Shaping a nanobody against a mussel SAM domain protein

The target is a SAM domain-containing protein from the zebra mussel, Dreissena polymorpha, and the sequence used may be just one domain of it.

Target sequence: MSALTPSSYLMTQILNTDQETQSTNMDKIKTLTMNEIGDILRLLKLDEYVETFKDNQVDGAILTSLERDDLVNELGMKKLQATRIFMYMSEGHIPK

The site is formed by helices and neighbouring loops, with a mix of hydrophobic, polar and charged residues. The binder is a 125-residue nanobody.

Starting binder: DVQLVESGGGLVQPGGSLRLSCAASGRTSNIYAMGWFRQAPGKAREFVVAIDRDGNTKDAVSLEGRFTISRDNAKNTVYLQINSLRPEDTAVYYCASTWFVLGESSRRDDFFDYWGQGTLVTVSS

In silico complex, binder last:
């Protein structure tokens, strides 16, 4: 994940979060419904894929199991569009 | 890293009103939504209300009508207006932020990543 920089500060933060406080961001995303995934797509300016994701029944559990190549090859996304989803899931990055 | 600082808590009489503030600082570009939770003595922390970047709000059904959230984007600040205060509103009120969209799951406190220290509201007759 892009938040895993080599600095010891970031490694300590990640380990403590995983063991002491809350679910990881991927664990939170896993619980999202198809409608909530659609809302994420709209937030990321990927509105054109909302129907495609719904037709393929992509909820949070499925989305978090996909790789970037799956988004490109199975859902017809461009590489940079798929990257936008992954940056959101890993870092909360929202364009603008 | 996001820091949240609440203010505006205090002692108030039943039927009164109070406005709480929550100022966000740090990496505020990672904030999609901000909201309020409260925890009364001996009770679990409960969701009150949240607002997203576009101004859409979600509130707790049981508190409908008395709790209004608003935001000032220029100051990265949200406000909670509490009207018609009752003794059961006595609680520590916590501001929280998340980078997730507001939906059914956004009423859960484990969807919020950053939390303030809380501000106490006491309603005494």
């Amino acid at each position: 994940m892009s938040a895993l920089t080599p600095s010891s500060y970031l490694m300590t933060q990640i380990l403590n979060t995983d063991q002491e406080t809350q679910s990881t961001n991927m664990d939170k995303i896993k619980t999202l419904t198809m409608n909530e995934i659609g809302d994420i797509l709209r937030l990321l300016k990927l509105d054109e894929y909302v129907e495609t994701f719904k037709d393929n029944q992509v909820d949070g559990a499925i989305l978090t199991s996909l790789e970037r190549d799956d988004l490109v090859n199975e859902l017809g996304m461009k590489k940079l569009q798929a990257t936008r989803i992954f940056m959101y899931m890993s870092e909360g990055h929202i364009p603008k | 890293d996001v820091q949240l600082v609440e203010s505006g808590g205090g002692l108030v009489q039943p039927g009164g009103s109070l406005r709480l503030s929550c100022a966000a600082s740090g990496r505020t570009s990672n904030i999609y939504a901000m909201g309020w939770f409260r925890q009364a003595p001996g009770k679990a922390r409960e969701f009150v209300v949240a607002i997203d970047r576009d101004g859409n709000t979600k509130d707790a059904v049981s508190l409908e009508g008395r709790f209004t959230i608003s935001r000032d984007n220029a100051k990265n600040t949200v406000y909670l207006q509490i009207n018609s205060l009752r003794p059961e509103d006595t609680a520590v009120y916590y501001c929280a932020s998340t980078w997730f969209v507001l939906g059914e799951s956004s009423r859960r406190d484990d969807f919020f990543d950053y939390w303030g220290q809380g501000t106490l509201v006491t309603v005494s007759s």

Numbering runs sequentially along each chain, without an antibody scheme. All structures and effects here come from computer prediction rather than measurement. Each mutant is built on, and compared with, the parent: the best design up to that point.

Problem: Is the binder predicted to bind better or worse after F111→Y/D113→H in CDR3?

Solution: Far better, by prediction, and this mutant becomes the parent. The starting binder has no reliable placement, but now Y111 rests against the target's L32 and E36, and H113 against its K28. Rings can lie along the greasy stems of charged side chains, which may help, though neither change can be credited alone.

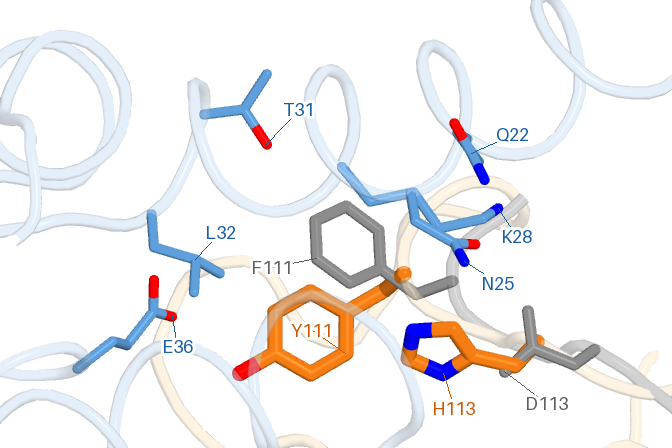
F111→Y/D113→H near target K28, L32 and E36, with old side chains gray, new ones orange and target residues blue. Throughout, dashed lines are the polar contacts of just the one model drawn; the text goes by what most predictions agree on, which may be fewer bonds.

Problem: Is F112→W in CDR3 expected to hurt how this binder sticks to the target?

Solution: No, it is predicted to help, actually, and it is carried forward. Both residues hydrogen-bond to the target's K28 through their backbone. Elsewhere, binder V101 trades target L43 for E36, and binder E104 leaves target T33. The larger ring may settle the loop, but the contacts offer no clear explanation.

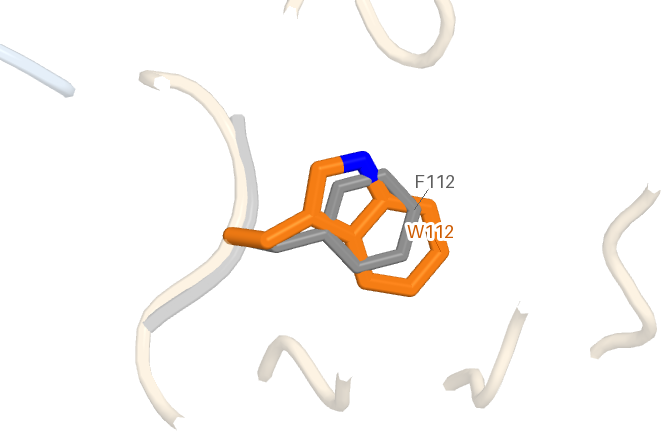
F112→W, with the old binder laid onto the new pose and no target residue close enough to draw.

Problem: Does W99→T in CDR3 confer improved recognition of the target?

Solution: No, predicted recognition worsens sharply. The parent's W99 nestles against the target's N25, Y88, E91 and G92, and hydrogen-bonds with Y88. With threonine, the binder cannot be placed reliably. So small a side chain presumably cannot cover the surface that the indole ring spans.

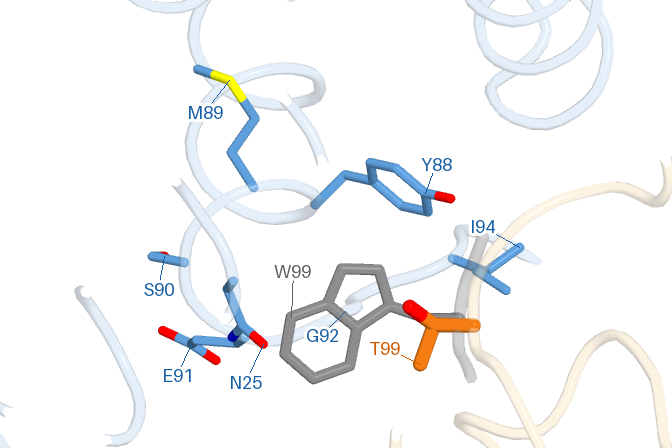
W99→T beside target N25, Y88, E91 and G92.

Problem: Would D109→P in CDR3 make the binder better?

Solution: Probably not; it looks unchanged, so the parent stays. Neither residue makes lasting contact with the target, which may be why losing a charge and stiffening the backbone matter so little. Binder Y111 slips off target E36 at no apparent cost.

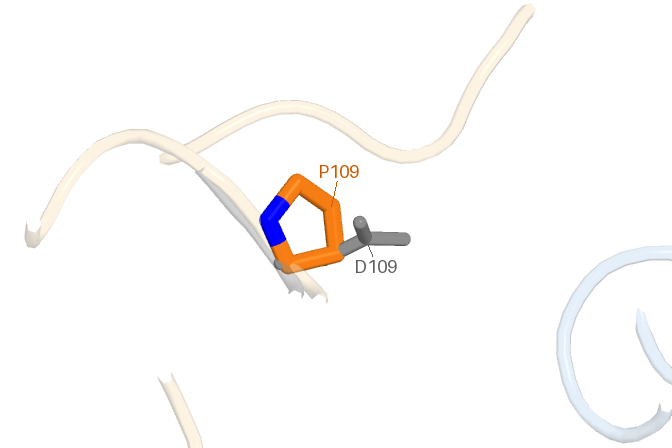
D109→P, with the old binder laid onto the new pose and no target residue within drawing range.

Problem: W99→L/R108→T in CDR3: keep or toss, going by predicted binding?

Solution: Toss; predicted binding worsens greatly, and the binding mode becomes uncertain. The mutant gives up both the tryptophan beside target Y88 and the arginine that hydrogen-bonds to target T31. Leucine is hydrophobic but lacks a broad, flat ring. That could be enough, given W99→T, but the share due to R108→T is unknown.

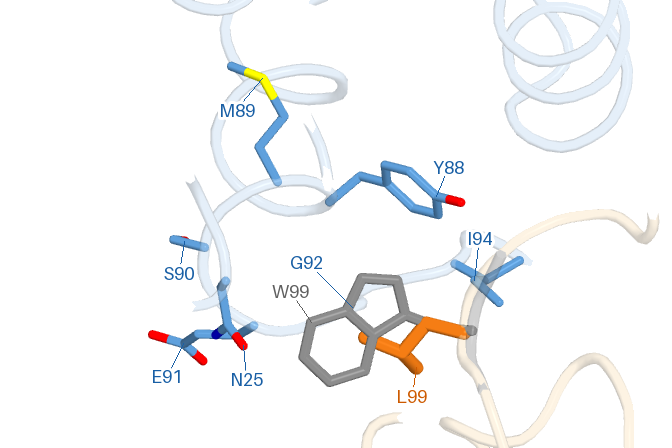
W99→L laid onto the parent's pose, near target N25, Y88 and E91.

Problem: Is the binder expected to bind better or worse after F100→N in CDR3?

Solution: Much worse, according to the prediction. F100 sits among the target's K28, I29, L32 and Y88, a largely hydrophobic patch. Asparagine leaves the binder without a dependable pose, probably because a short polar amide fills that space poorly and is costly to remove from water.

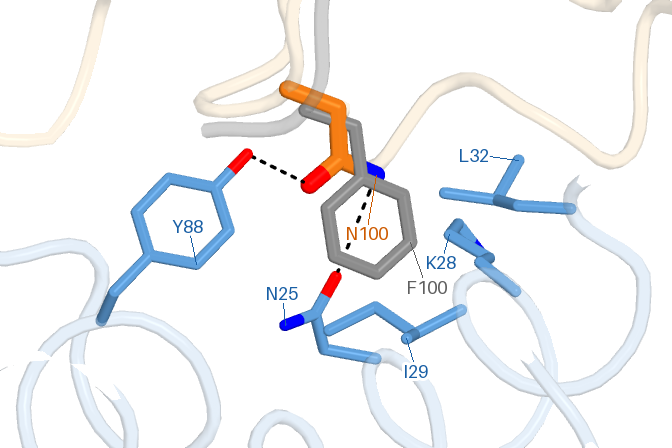
F100→N among target K28, I29, L32 and Y88.

Problem: Is F100→Y/Y114→N in CDR3 expected to hurt how this binder sticks?

Solution: Yes, it's predicted to hurt badly. Y100 retains the target's K28, I29 and Y88 and gains a hydrogen bond to the M89 backbone, but loses L32. The binder shifts: its N30 leaves target E91 and G92, and its W99 loses a hydrogen bond to the Y88 backbone. Position 114 has no regular target contact either way, though this pair cannot rule out an indirect effect.

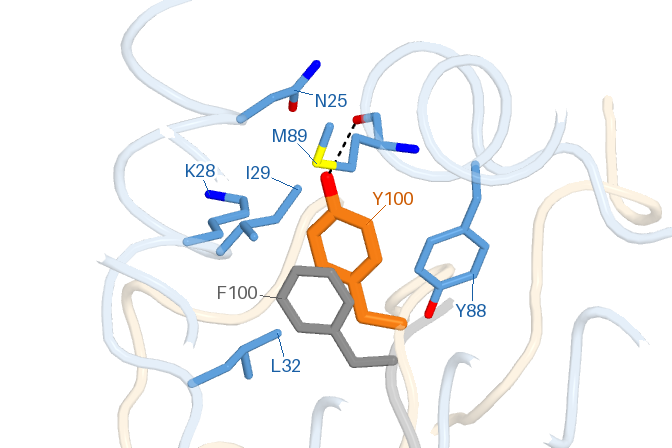
F100→Y near target K28, I29, L32, Y88 and M89.

Problem: Does S105→Y in CDR3 confer improved recognition?

Solution: No, modelled recognition is far worse, and no trustworthy pose remains. S105 hydrogen-bonds to the target's E36 through both backbone and side chain. Tyrosine also has a hydroxyl, but on a bulky ring that probably cannot reproduce this close fit.

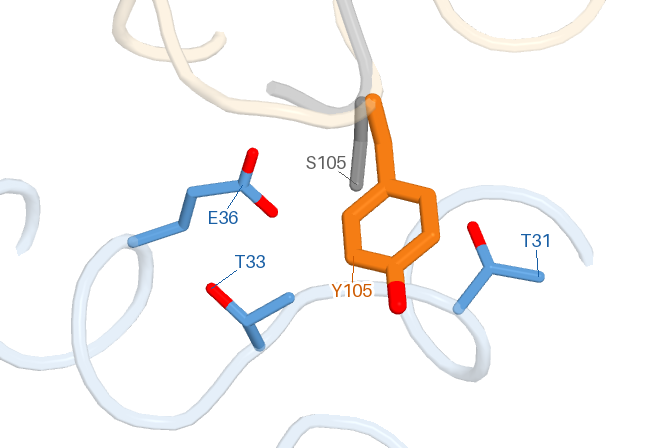
S105→Y laid onto the parent's pose, beside target T31, T33 and E36.

Problem: Would E104→H/D110→S in CDR3 make the binder better?

Solution: Probably not; it looks worse. Both positions retain their backbone hydrogen bonds, 104 to the target's E36 and 110 to its K28. The pose moves, and binder S105 gains a hydrogen bond to the target's T31 backbone. Removing two acidic side chains may disturb the loop, but the contacts do not account for the decline.

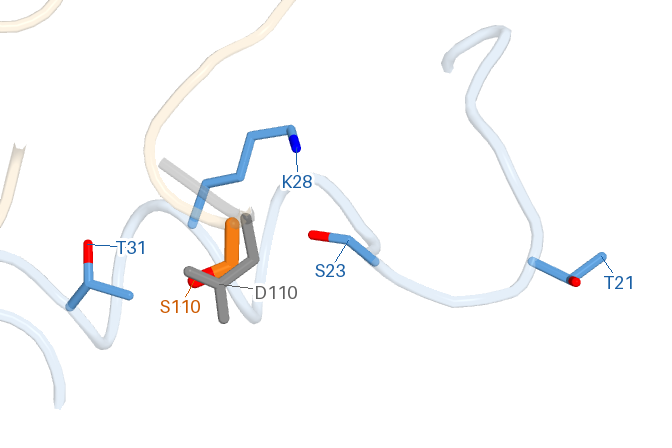
D110→S near target S23, K28 and T31.

Problem: E104→R in CDR3: keep or toss, going by predicted binding?

Solution: Toss; binding is expected to fall steeply, and the binder loses its defined placement. A positive charge near the target's E36 sounds attractive, yet the parent's E104 bonds to it through the backbone. The contacts leave the loss unexplained; perhaps the glutamate supports the loop's shape.

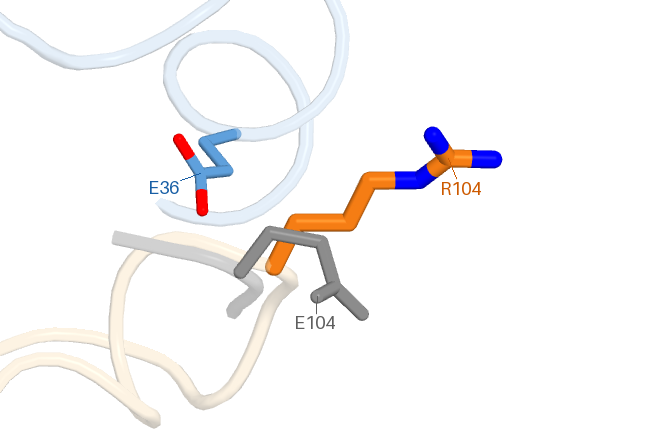
E104→R beside target E36.

Problem: Is the binder predicted to bind better or worse after F100→Y alone?

Solution: Far worse, in the prediction, so this change does harm without Y114→N. Again tyrosine bonds to the target's M89 backbone, loses L32 and shifts the pose. Binder H113 gains a hydrogen bond to target N25, but binder N30, Y111 and W112 lose hold of target G92, E36 and K28, respectively. Accommodating the hydroxyl seems to pull the interface out of register.

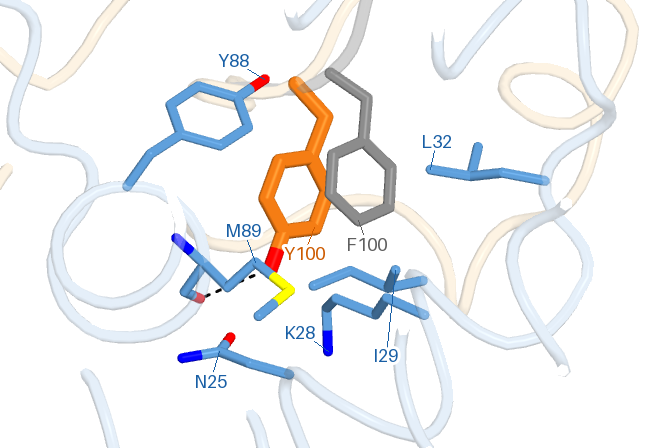
F100→Y alone, among target K28, I29, L32, Y88 and M89.

Problem: Is V101→P in CDR3 expected to hurt how this binder sticks?

Solution: No, it is predicted to help, and the mutant becomes the parent. Valine lies against the target's E36, D39 and I40; proline lies against D39, I40 and L43. The pose adjusts, and binder Y111 leaves target E36. Proline's compact ring may suit this more hydrophobic footing while holding the loop in a useful bend.

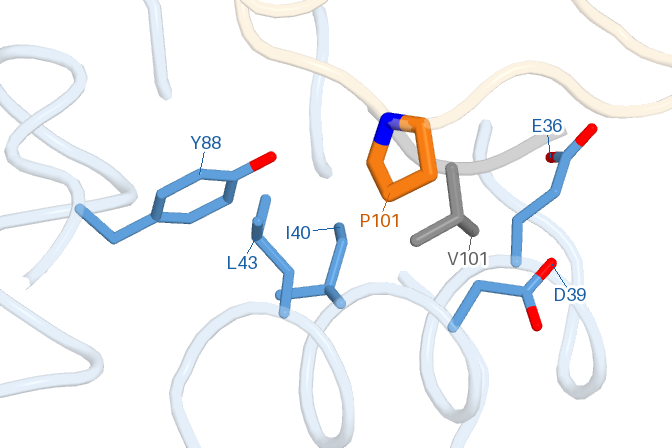
V101→P beside target E36, D39, I40 and L43.

Problem: Does P101→I/L102→P in CDR3 confer improved recognition?

Solution: No, predicted recognition drops heavily, with no convincing placement left. This moves the proline away from the target's D39, I40 and L43, to a position where leucine has no persistent target contact. Isoleucine may be too bulky, or the new proline may kink the loop unfavourably; the two cannot be separated.

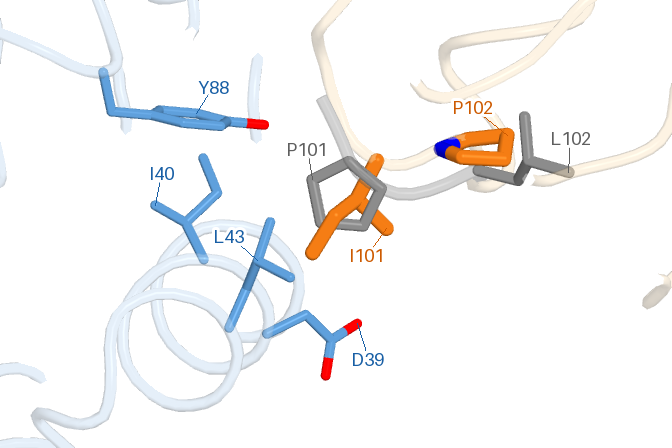
P101→I/L102→P near target D39, I40, L43 and Y88.

Problem: Would W99→E in CDR3 make the binder better?

Solution: Probably not; it looks much worse. Glutamate preserves the backbone hydrogen bond to the target's Y88, but loses the ring's packing against N25, Y88, E91 and G92 and its bond to the Y88 backbone. A new hydrogen bond from binder H113 to target N25 does not compensate. Threonine, leucine and glutamate all lack the indole, which points to the ring as what matters.

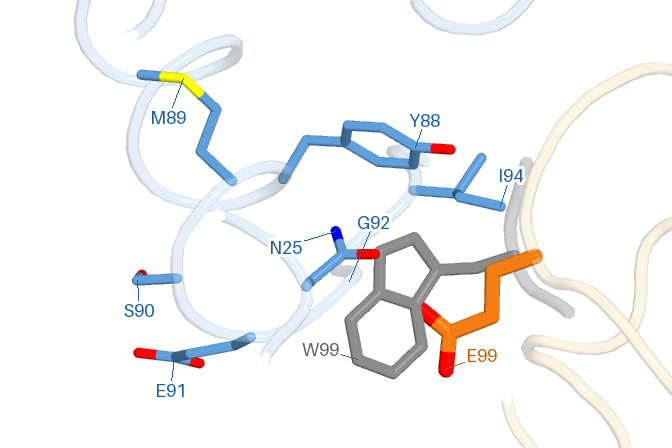
W99→E beside target N25, Y88, E91 and G92.

Problem: R27→K in CDR1: keep or toss, going by predicted binding?

Solution: Either. Predicted binding is about the same, so the parent stays. Arginine hydrogen-bonds to the backbone of the target's E91, whereas lysine forms a salt bridge with that residue. Either positive side chain seems to serve, although binder E104 also comes near the like-charged target E36, which could offset a gain.

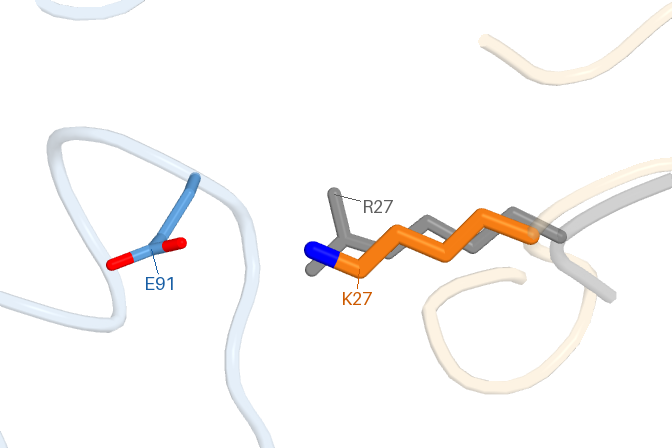
R27→K beside target E91.

Problem: Is the binder expected to bind better or worse after N30→T in CDR1?

Solution: Neither, it is predicted to be similar, and N30 is retained. Asparagine rests on the target's G92, while threonine only grazes E91, G92 and I94. Snug contact here seems dispensable, at least between these small polar residues.

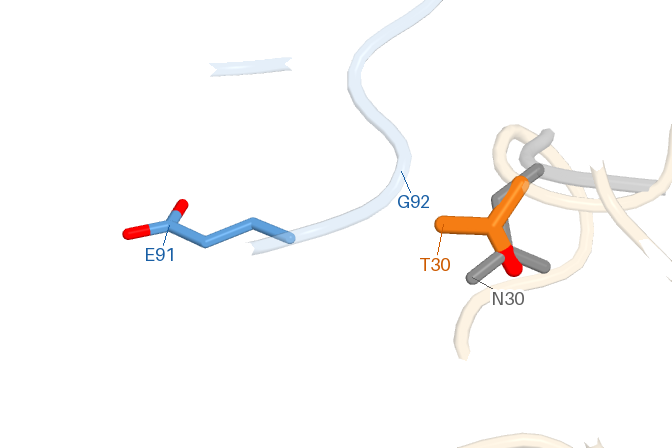
N30→T near target E91 and G92.

Problem: Is P101→N/H113→Y in CDR3 expected to hurt how this binder sticks?

Solution: Yes, it's predicted to hurt severely, and the pose becomes unreliable. A polar, more flexible residue replaces the proline against the target's D39, I40 and L43, and a larger ring replaces the histidine against its K28. Either change could be responsible.

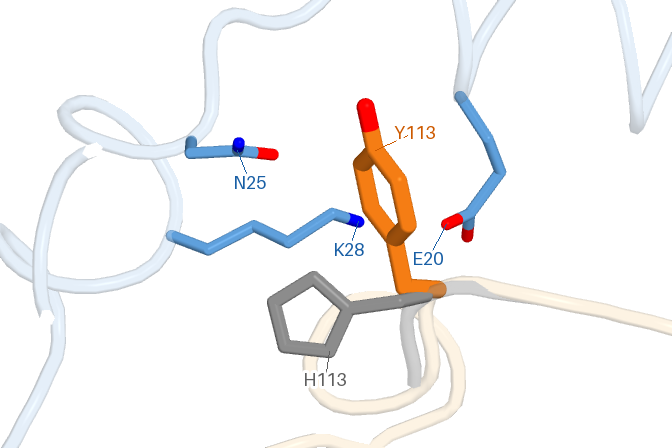
H113→Y laid onto the parent's pose, near target E20, N25 and K28.

Problem: Does G103→S/R107→G in CDR3 confer improved recognition?

Solution: Yes, predicted recognition improves, and both changes are carried forward. G103 merely brushes the target's E36, whereas serine presses against it and forms a hydrogen bond. Binder E104 and S105 give up their backbone bonds to E36, and binder F100 leaves target Y88. A small hydroxyl suits a carboxylate, but position 107, though without stable target contact before or after, may contribute through loop flexibility.

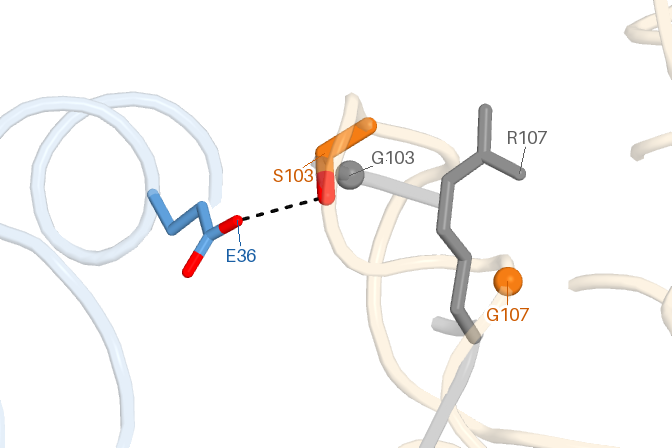
G103→S/R107→G, with target E36.

Problem: Would F100→M in CDR3 make the binder better?

Solution: Probably not; it looks far worse. Phenylalanine contacts the target's K28, I29 and L32, but methionine holds only K28. The pose shifts, and although binder S105 regains its backbone bond to target E36, binder W99 loses its bond to the target's Y88 backbone. Hydrophobicity alone seems insufficient without the flat ring.

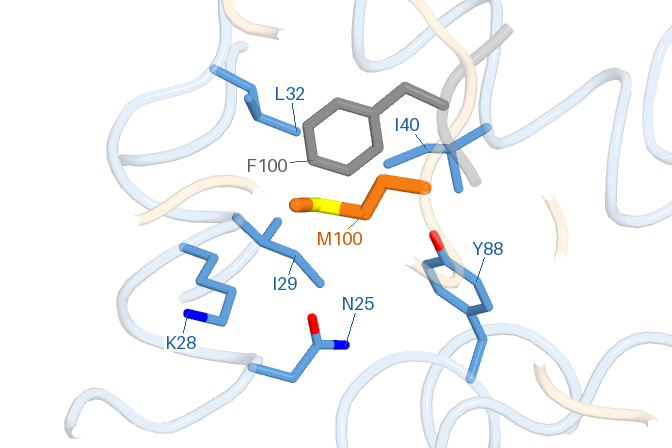
F100→M among target K28, I29, L32 and Y88.

The best design overall carries V101→P/G103→S/R107→G/F111→Y/F112→W/D113→H, all in CDR3. It is predicted to bind far better than the start, with a confidently modelled interface.

Final binder: DVQLVESGGGLVQPGGSLRLSCAASGRTSNIYAMGWFRQAPGKAREFVVAIDRDGNTKDAVSLEGRFTISRDNAKNTVYLQINSLRPEDTAVYYCASTWFPLSESSGRDDYWHYWGQGTLVTVSS

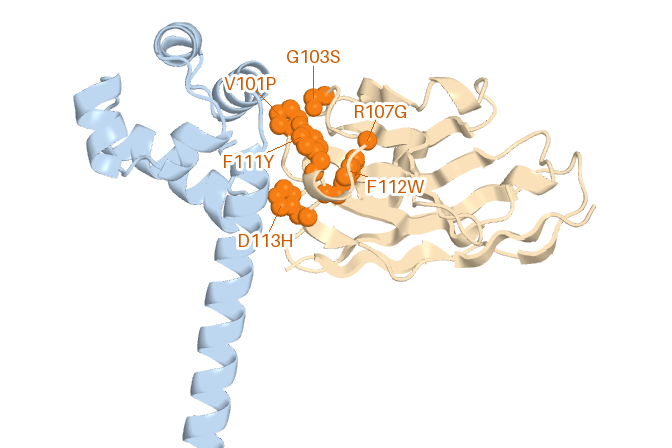
The final complex, with the target pale blue, the binder pale orange and side chains that differ from the start as orange spheres.

The predictions favor an interface built on two binder rings: W99 across the target's N25, Y88, E91 and G92, and F100 against its K28, I29 and L32. Next to them, they favor a compact proline at 101 against target D39 and I40, and small hydroxyl donors, S103 and S105, facing target E36.

Around this core, binder Y111 covers target L32, H113 lies along K28, the backbones of D110 and W112 bond to K28, and R108 bonds to T31. Tryptophan is preferred to phenylalanine at 112. In CDR1, Y32 rests on target L43 and I94, while position 27 accepts either arginine or lysine near target E91, and position 30 either asparagine or threonine.

The predictions argue against giving up the indole at 99, putting a polar group or flexible chain at 100, arginine at 104, or a bulky ring at 105. They also disfavor the tested pairs that remove P101, or E104 and D110 together. For this target, a new hydrogen bond appears to be a poor trade when it displaces the central rings.